# Nanobody variants against the ribosomal RNA accumulation protein YceD

Target sequence: MSTPRALVHRVDFRRLATHQGRIEGRLDLVRLDRVAAETINAQAGDTPVDVDLVFREDAQRRVHVEGDIRTTLRLECQRCLNAFDHPMNVDVAGVVVGDDEAAANVPREHEPVLADGEMLDVHALVADELLLALPSVARCSRAECAAQYVDDDMPRRDVKNDEERNNPFAVLSQLKRDD

Starting nanobody: EVQLLESGGGLVQPGGSLRLSCAASGFTFDVRIMSWVRQAPGKGPEWVSGIQGRRGDTYYADSVQGRFTISRDNSKNTLYLQMNSLRAEDTAVYYCARTRWFSPGGGGSDLRIVSRGQGTLVTVSS

The predicted pose of the binder on its target:
Amino acid sequence: MSTPRALVHRVDFRRLATHQGRIEGRLDLVRLDRVAAETINAQAGDTPVDVDLVFREDAQRRVHVEGDIRTTLRLECQRCLNAFDHPMNVDVAGVVVGDDEAAANVPREHEPVLADGEMLDVHALVADELLLALPSVARCSRAECAAQYVDDDMPRRDVKNDEERNNPFAVLSQLKRDD
Amino acid sequence: EVQLLESGGGLVQPGGSLRLSCAASGFTFDVRIMSWVRQAPGKGPEWVSGIQGRRGDTYYADSVQGRFTISRDNSKNTLYLQMNSLRAEDTAVYYCARTRWFSPGGGGSDLRIVSRGQGTLVTVSS
Repeated sequence: MSTPRALVHRVDFRRLATHQGRIEGRLDLVRLDRVAAETINAQAGDTPVDVDLVFREDAQRRVHVEGDIRTTLRLECQRCLNAFDHPMNVDVAGVVVGDDEAAANVPREHEPVLADGEMLDVHALVADELLLALPSVARCSRAECAAQYVDDDMPRRDVKNDEERNNPFAVLSQLKRDD
Repeated sequence: EVQLLESGGGLVQPGGSLRLSCAASGFTFDVRIMSWVRQAPGKGPEWVSGIQGRRGDTYYADSVQGRFTISRDNSKNTLYLQMNSLRAEDTAVYYCARTRWFSPGGGGSDLRIVSRGQGTLVTVSS
């Protein structure tokens, strides 16, 4: 049984990609100020964030970062107002670029990840990915909470996260079309 | 180009078993999280199970916990779902999916599907 390593903060992403390098580590949620601000009662040592990332160079010499982030955030349920644990498993897939001009040239099927010149701030990447994955309306799964008819008239599928990120799924229409 | 091709669905009696497979290509399969998502007739999509890439940790919706087993073979770029003790309410089209995230047993059912296959129909009927 191995002890998780501390997650490296900054890397030379092209040098890492040349060797198909891997970053595996853990950081404390409180080190991610922007994410911690969205949780309740974040304390040092309470909330590990596990990160596993691989860097590779493709045939066009683009640097891809791929992997996952795992954590459990303590959130407030917007229906019953009690705290609950929200497990998160986030897929990371992006193309690392050193400046805004290079980011504009990334093909649209890829997500640009902006570094500062040659150095990628890995903690900032993790924070950005976690913030994108936060639920627009946090609700616990407890049965007694679901049984209350507390006002929940906010449309969950119409909130900013799905519409502003351009929901690529017409899931119901695609499924009906396939019959 | 990402491709996900599901197979293994069919008609089965309650209490029976099926094993679904999903052949994946066009992306780096072994480091990415993968999910099974199902959609019953007239209902929205429901996340069923997910699995992390290298570590292989597995997660299940409460409705299938203890009955279904997700697994992967990274050498073959293949995702599996072993479904045991099937019930009528398991009837659905099952999709192999790349999900941007999933949150088993947590708050809400926010599910961001990046890509999925055409699905394989599972019918559980007497």

The target is the large ribosomal RNA subunit accumulation protein YceD of Gammaproteobacteria, and the binder is a 126-residue nanobody. Both chains are numbered sequentially, without an antibody numbering scheme. Every structure and effect described here is predicted, and none rests on measurement.

The site lies mostly on β-strands. The binder's CDR1 and CDR2 loops meet a charged target surface that includes Glu66, Asp68 and Arg70. CDR3 pairs its backbone with the target strand carrying Asn89 and Asp91, and reaches the target's helical residues Glu129, Leu132 and Ala133. Each design is made by mutating the template, meaning the best binder so far.

1. Tyr59 to Phe in CDR2 is combined with Gly108 to Pro in CDR3. The tyrosine rests against the target's Asn89, and the glycine grazes its Arg139. The pair is a predicted gain for binding and becomes the template. The binder shifts: Phe59 touches the target's Arg70 and Asn89, framework Pro45 meets the target's Phe169, and Pro108 has no lasting partner. Proline may stiffen the loop, but neither mutation can be credited alone.

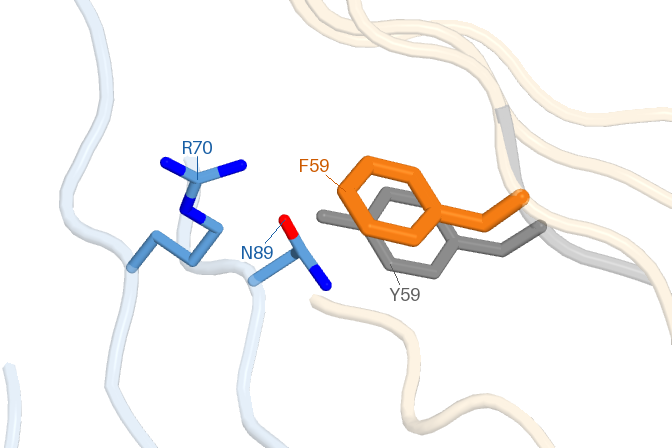
Tyr59 to Phe, with the old side chain in gray, the new one in orange and target residues Arg70 and Asn89 in blue. Dashes in these pictures mark polar contacts in a single prediction; the text goes by what most predictions agree on, which may be fewer bonds.

2. Arg100 to Tyr replaces a CDR3 residue that shares a backbone hydrogen bond with the target's Asp91 and a salt bridge with its Glu129. Once it is introduced, the nanobody is predicted to become a far weaker binder, and the template stays. No reliable binding geometry emerges. A neutral aromatic ring probably cannot stand in for a flexible cation beside the glutamate.

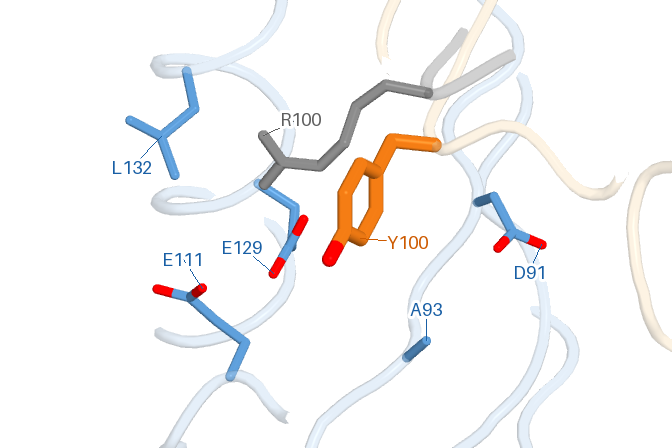
Arg100 to Tyr, with target residues Asp91, Ala93, Glu111, Glu129 and Leu132.

3. Val31 to Asn alters a CDR1 residue lying against the target's Glu66. With this mutation present, the binder's hold is expected to loosen greatly, and the design is set aside. The binder cannot be placed with confidence. The two side chains are similar in size, which suggests that this spot prefers a nonpolar surface to an amide.

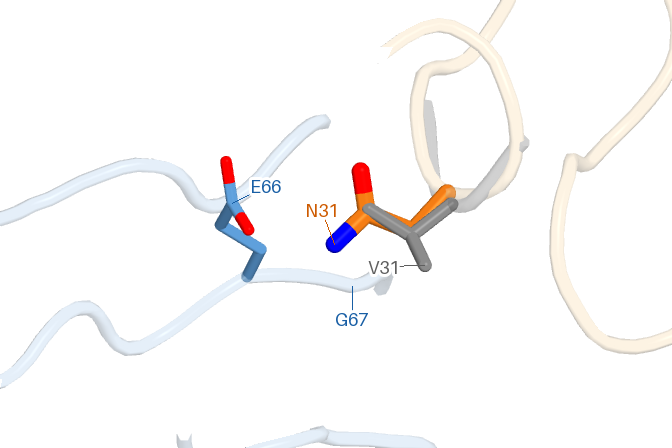
Val31 to Asn, laid onto the template's pose, with target residues Glu66 and Gly67.

4. Gln52 to His in CDR2 accompanies Pro104 to Phe in CDR3. The glutamine touches the target's Asp68 and hydrogen-bonds to its Asn89, while the proline sits on the target's Pro87. Compared with the template, this design shows a large loss of predicted affinity and is dropped. Its docking is uncertain. Either new ring might crowd the interface, but their effects cannot be separated.

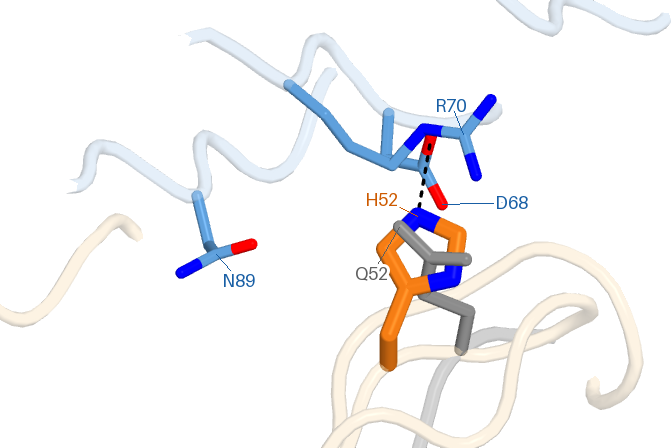
Gln52 to His, with target residues Asp68, Arg70 and Asn89.

5. Arg32 to Asn changes a CDR1 residue that lies against the target's Asp91 and forms a salt bridge with it. Modelled binding is severely impaired, so the template keeps its arginine. No dependable complex is obtained, presumably because asparagine has neither the charge nor the reach for that ion pair.

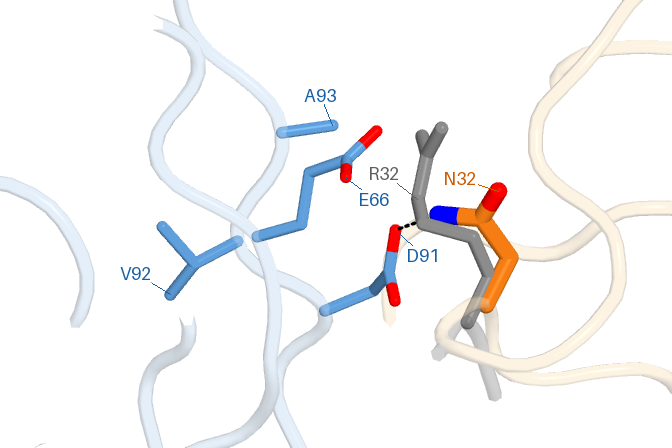
Arg32 to Asn, with target residues Glu66, Asp91, Val92 and Ala93.

6. Ile33 to Asn in CDR1 joins Phe102 to Glu and Pro108 to Gln in CDR3. The isoleucine touches the target's Asp68 and Asp91, the phenylalanine contacts its Asn89 and pairs backbones with it, and the proline has no regular partner. The combination is a large predicted loss for binding and is not kept. The binder's position is unresolved. Making two hydrophobic contact residues polar is a plausible cause, though no mutation is isolated.

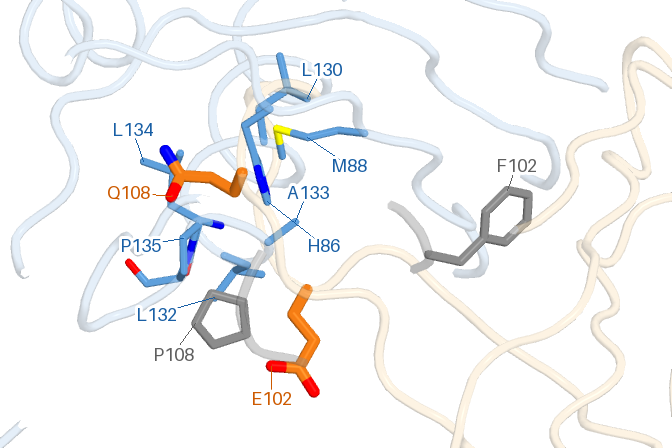
Phe102 to Glu and Pro108 to Gln, laid onto the template's pose, with target residues including His86, Met88, Leu132 and Ala133.

7. Pro104 to Leu and Asp110 to Lys both fall in CDR3, where the proline rests on the target's Pro87 and the aspartate brushes its Pro135. Once they are introduced, the nanobody is modelled as a much weaker binder, and the template stands. No trustworthy arrangement is found. Losing the proline's rigidity may reshape the loop, although the charge reversal could equally be responsible.

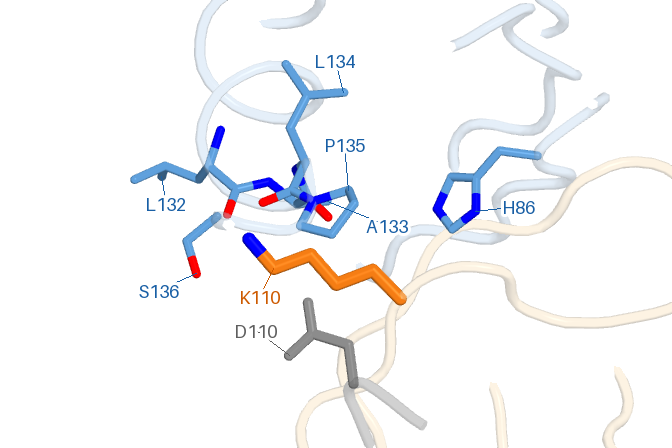
Asp110 to Lys, laid onto the template's pose, with target residues His86 and Leu132 through Ser136.

8. Asp57 to Trp replaces a CDR2 residue that forms a salt bridge with the target's Arg70. With tryptophan present, the binder's hold is predicted to loosen sharply, and the mutation is discarded. The ring lies against that arginine, and the binder shifts. Its Ile33 gains contact with the target's Asn89, but its Arg55 loses a salt bridge to the target's Asp68. The added packing apparently cannot repay the lost charge pairing.

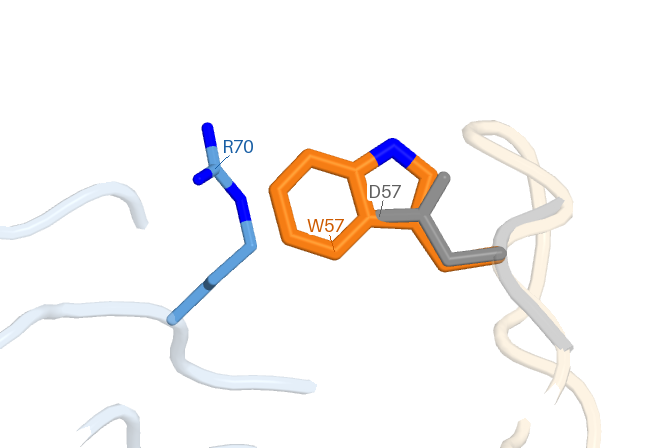
Asp57 to Trp beside the target's Arg70, with the template laid onto the new pose.

9. Gln52 to Ser shortens the CDR2 side chain that touches the target's Asp68 and hydrogen-bonds to its Asn89. Relative to the template, the design shows a gain in predicted affinity and takes its place. Serine only skims Asp68, but the binder resettles. Its Ile33 gains contact with the target's Asn89 and a backbone hydrogen bond to Asp91, while its Thr28 trades a hydrogen bond with the target's Arg56 for simple contact. A smaller residue may let its neighbours seat better.

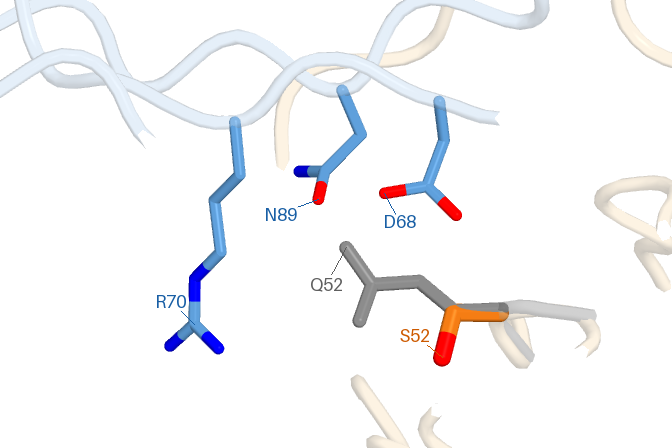
Gln52 to Ser, with target residues Asp68, Arg70 and Asn89.

10. Arg55 to Leu in CDR2 comes with Thr99 to Val and Leu111 to Ile in CDR3. The arginine forms a salt bridge with the target's Asp68, the threonine grazes its Asp91, and the binder's Leu111 has no consistent contact. Predicted binding is greatly impaired, and the template is unchanged. Leu55 only brushes the target's Arg70, while the other new residues engage as little as before. The shifted binder gains a salt bridge from Arg54 to the target's Asp52 but loses contacts made by its own Thr28, Ile33 and Phe59. Removal of the Arg55 charge is the likeliest cause, though it is not tested alone.

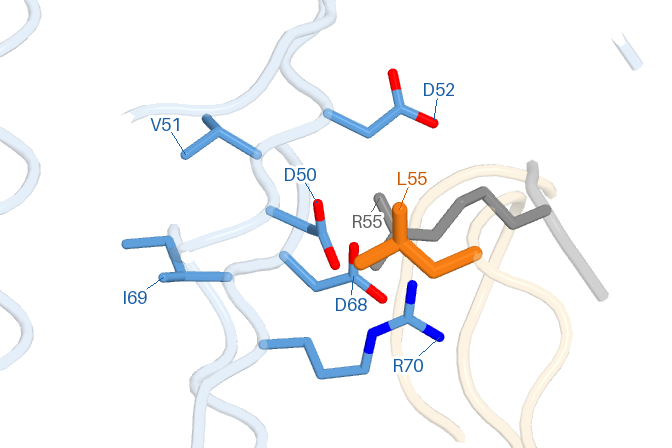
Arg55 to Leu, with target residues including Asp50, Asp52, Asp68 and Arg70.

11. Thr28 to Asn changes a CDR1 residue that leans on the target's Arg56 and hydrogen-bonds to its Glu66. The mutation is predicted to be roughly binding-neutral, and the template retains threonine. Asparagine gives up the arginine contact but keeps the hydrogen bond, which may be the more useful interaction.

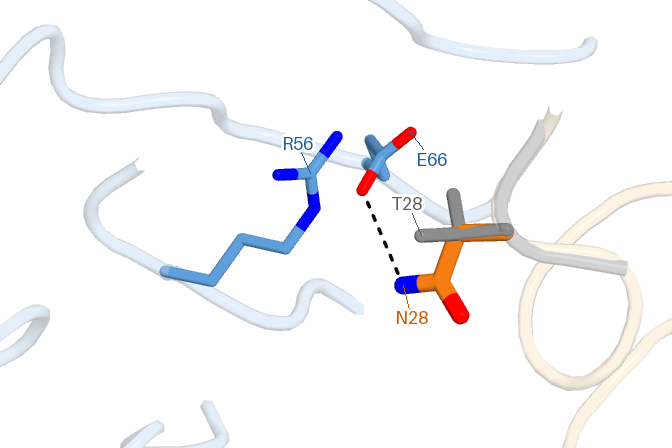
Thr28 to Asn, with target residues Arg56 and Glu66.

12. Arg32 to Asn, Arg100 to Leu and Trp101 to Tyr are made together. Arg32 forms salt bridges with the target's Glu66 and Asp91. Arg100 does so with the target's Glu111 and Glu129 and also bonds to the Asp91 backbone, while Trp101 covers the target's Val90, Leu132 and Ala133. Once all three are introduced, the nanobody is expected to become a far weaker binder, and none is kept. No convincing complex emerges. The first mutation may suffice, as in design 5, so the cost of the others is unknown.

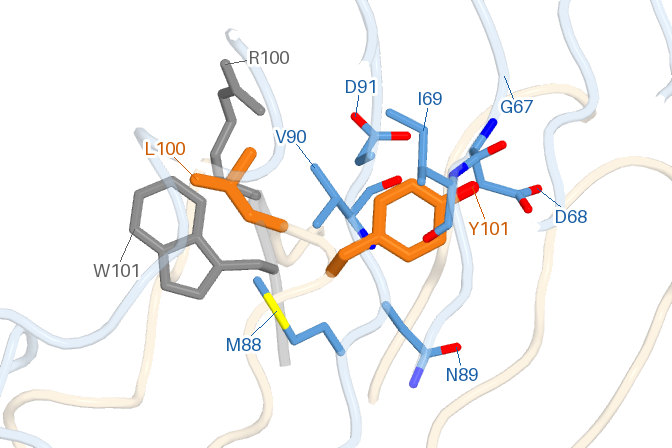
Arg100 to Leu and Trp101 to Tyr, laid onto the template's pose, with target residues including Asp68, Asn89, Val90 and Asp91.

13. Phe59 to Tyr is combined with Arg100 to Lys and Leu111 to Ala. The phenylalanine touches the target's Arg70 and Asn89, the arginine engages its Asp91, Glu111 and Glu129, and the leucine has no stable partner. With these mutations present, the binder's hold is predicted to tighten, and the design becomes the template. Tyr59 touches and hydrogen-bonds to the target's Asn89, Lys100 keeps the bonds to the target's Asp91 and Glu129, and Ala111 stays unengaged. As the binder shifts, its Ile33 loses the contacts gained in design 9 and its Trp101 leaves the target's Leu132. The new hydrogen bond may help, but these mixed changes do not clearly explain the gain.

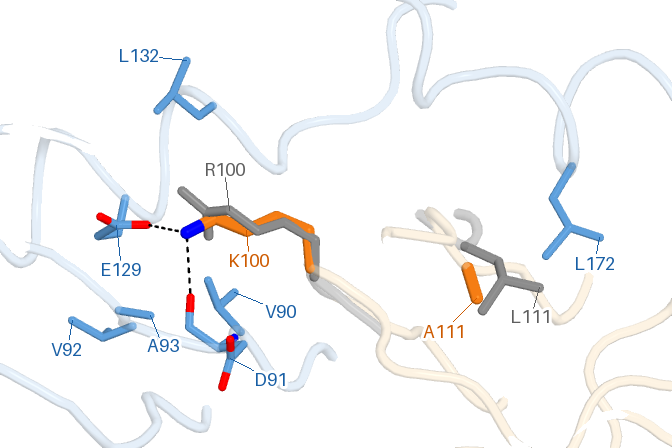
Arg100 to Lys and Leu111 to Ala, with target residues including Val90, Asp91, Glu129 and Leu132.

14. Ile33 to Arg alters the CDR1 residue nestled against the target's Asp68, Val90 and Asp91. Compared with the template, the design shows a steep loss of computed affinity and is dropped. Its placement is unreliable. Despite the nearby acids, the position probably needs a compact hydrophobic side chain, a reading consistent with design 6.

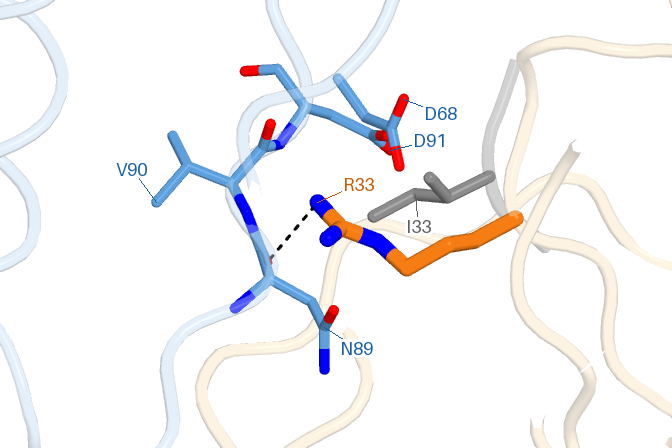
Ile33 to Arg, with target residues Asp68, Asn89, Val90 and Asp91.

15. Tyr59 to Trp enlarges the CDR2 residue that touches and hydrogen-bonds to the target's Asn89. Predicted binding is impaired, and tyrosine stays. Tryptophan contacts the target's Arg70 and Asn89 without that hydrogen bond, although the shifted binder gains one from its Phe102 backbone to Asn89. Phenylalanine also lacks the hydroxyl yet serves in earlier templates, so bulk may be the problem.

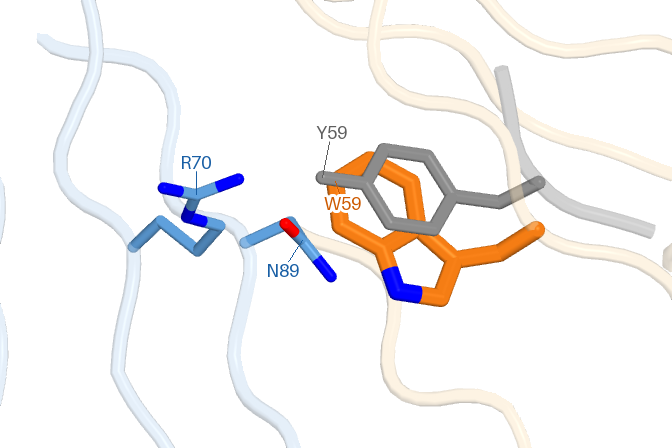
Tyr59 to Trp, with target residues Arg70 and Asn89.

16. Phe102 to Ala is paired with Ser109 to Asp in CDR3. The phenylalanine lies on the target's Asn89 and pairs backbones with it, while the serine has no persistent contact. The pair is a large predicted loss for binding and is not retained. Ala102 keeps both interactions, but the binder moves: its Lys100 replaces Trp101 against the target's Val90, and its Pro104 leaves the target's Pro87. The phenyl ring may brace the loop, though the added negative charge could also matter.

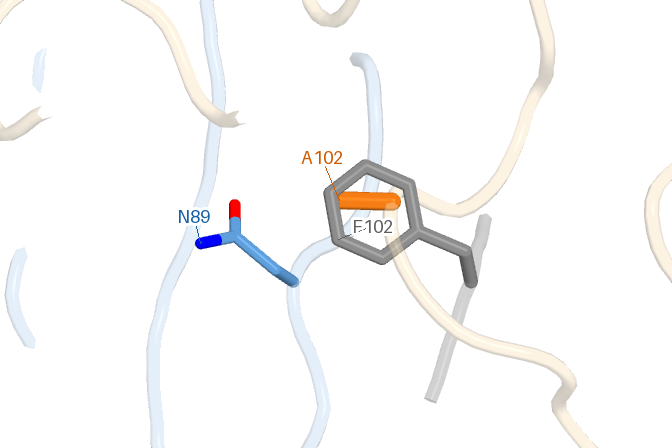
Phe102 to Ala, with target residue Asn89.

17. Arg54 to Tyr in CDR2 accompanies Lys100 to Arg and Phe102 to Gly in CDR3. Arg54 forms a salt bridge with the target's Asp52 while touching its like-charged Arg22. Lys100 engages the target's Asp91 and Glu129, and Phe102 the target's Asn89. Once these mutations are introduced, the nanobody is predicted to become a much weaker binder, and the template stands. No well-defined complex results. Since earlier templates accommodate Arg100, suspicion falls on the flexible glycine or the lost charge at position 54.

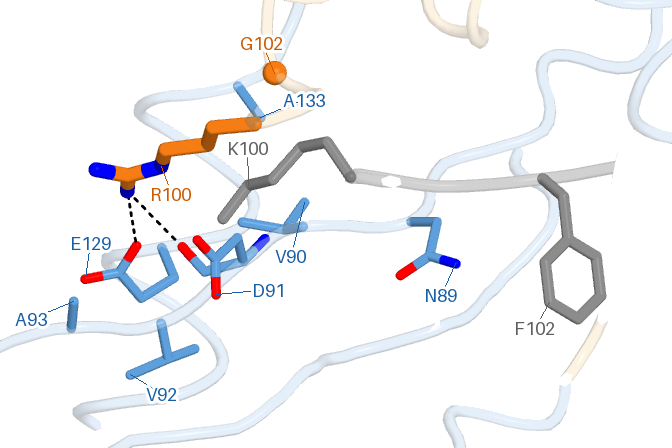
Lys100 to Arg and Phe102 to Gly, with target residues including Asn89, Asp91 and Glu129.

The best binder overall is design 13: EVQLLESGGGLVQPGGSLRLSCAASGFTFDVRIMSWVRQAPGKGPEWVSGISGRRGDTYYADSVQGRFTISRDNSKNTLYLQMNSLRAEDTAVYYCARTKWFSPGGGPSDARIVSRGQGTLVTVSS

It differs from the start by Gln52 to Ser, Arg100 to Lys, Gly108 to Pro and Leu111 to Ala, position 59 having returned to tyrosine. It is predicted to bind far better than the starting nanobody, and its interface is modelled with confidence.

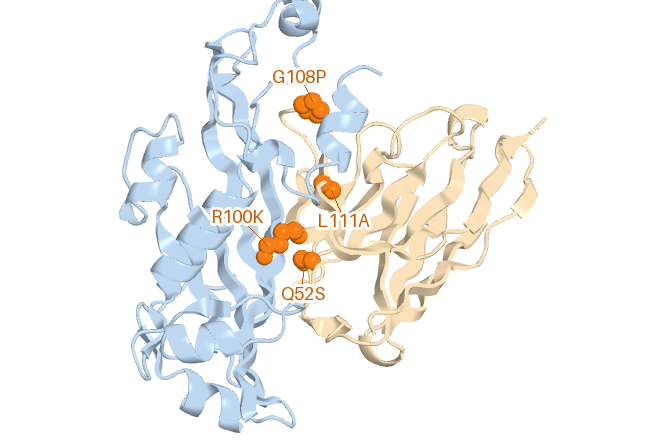
The final complex, with the target in pale blue, the binder in pale orange and the side chains that differ from the start as orange spheres.

Against this target, the predictions favor a CDR3 whose backbone pairs with the target's Asn89 and Asp91. Binder position 100 suits lysine or arginine, facing the target's Glu129. The binder's Trp101, Phe102 and Pro104 supply the neighbouring packing and appear worth keeping, although they are changed only alongside other residues.

In CDR1 and CDR2, the predictions favor complementary charges: the binder's Arg32 for the target's Glu66 and Asp91, Asp57 for the target's Arg70, and probably Arg55 for the target's Asp68. They also favor compact hydrophobic side chains at binder positions 31 and 33, a small residue at 52, a single aromatic ring at 59, and a hydrogen-bonding residue such as threonine or asparagine at 28. The changes to avoid are neutralizing the paired charges, putting polar or charged groups at 31 or 33, and placing tryptophan at 57 or 59.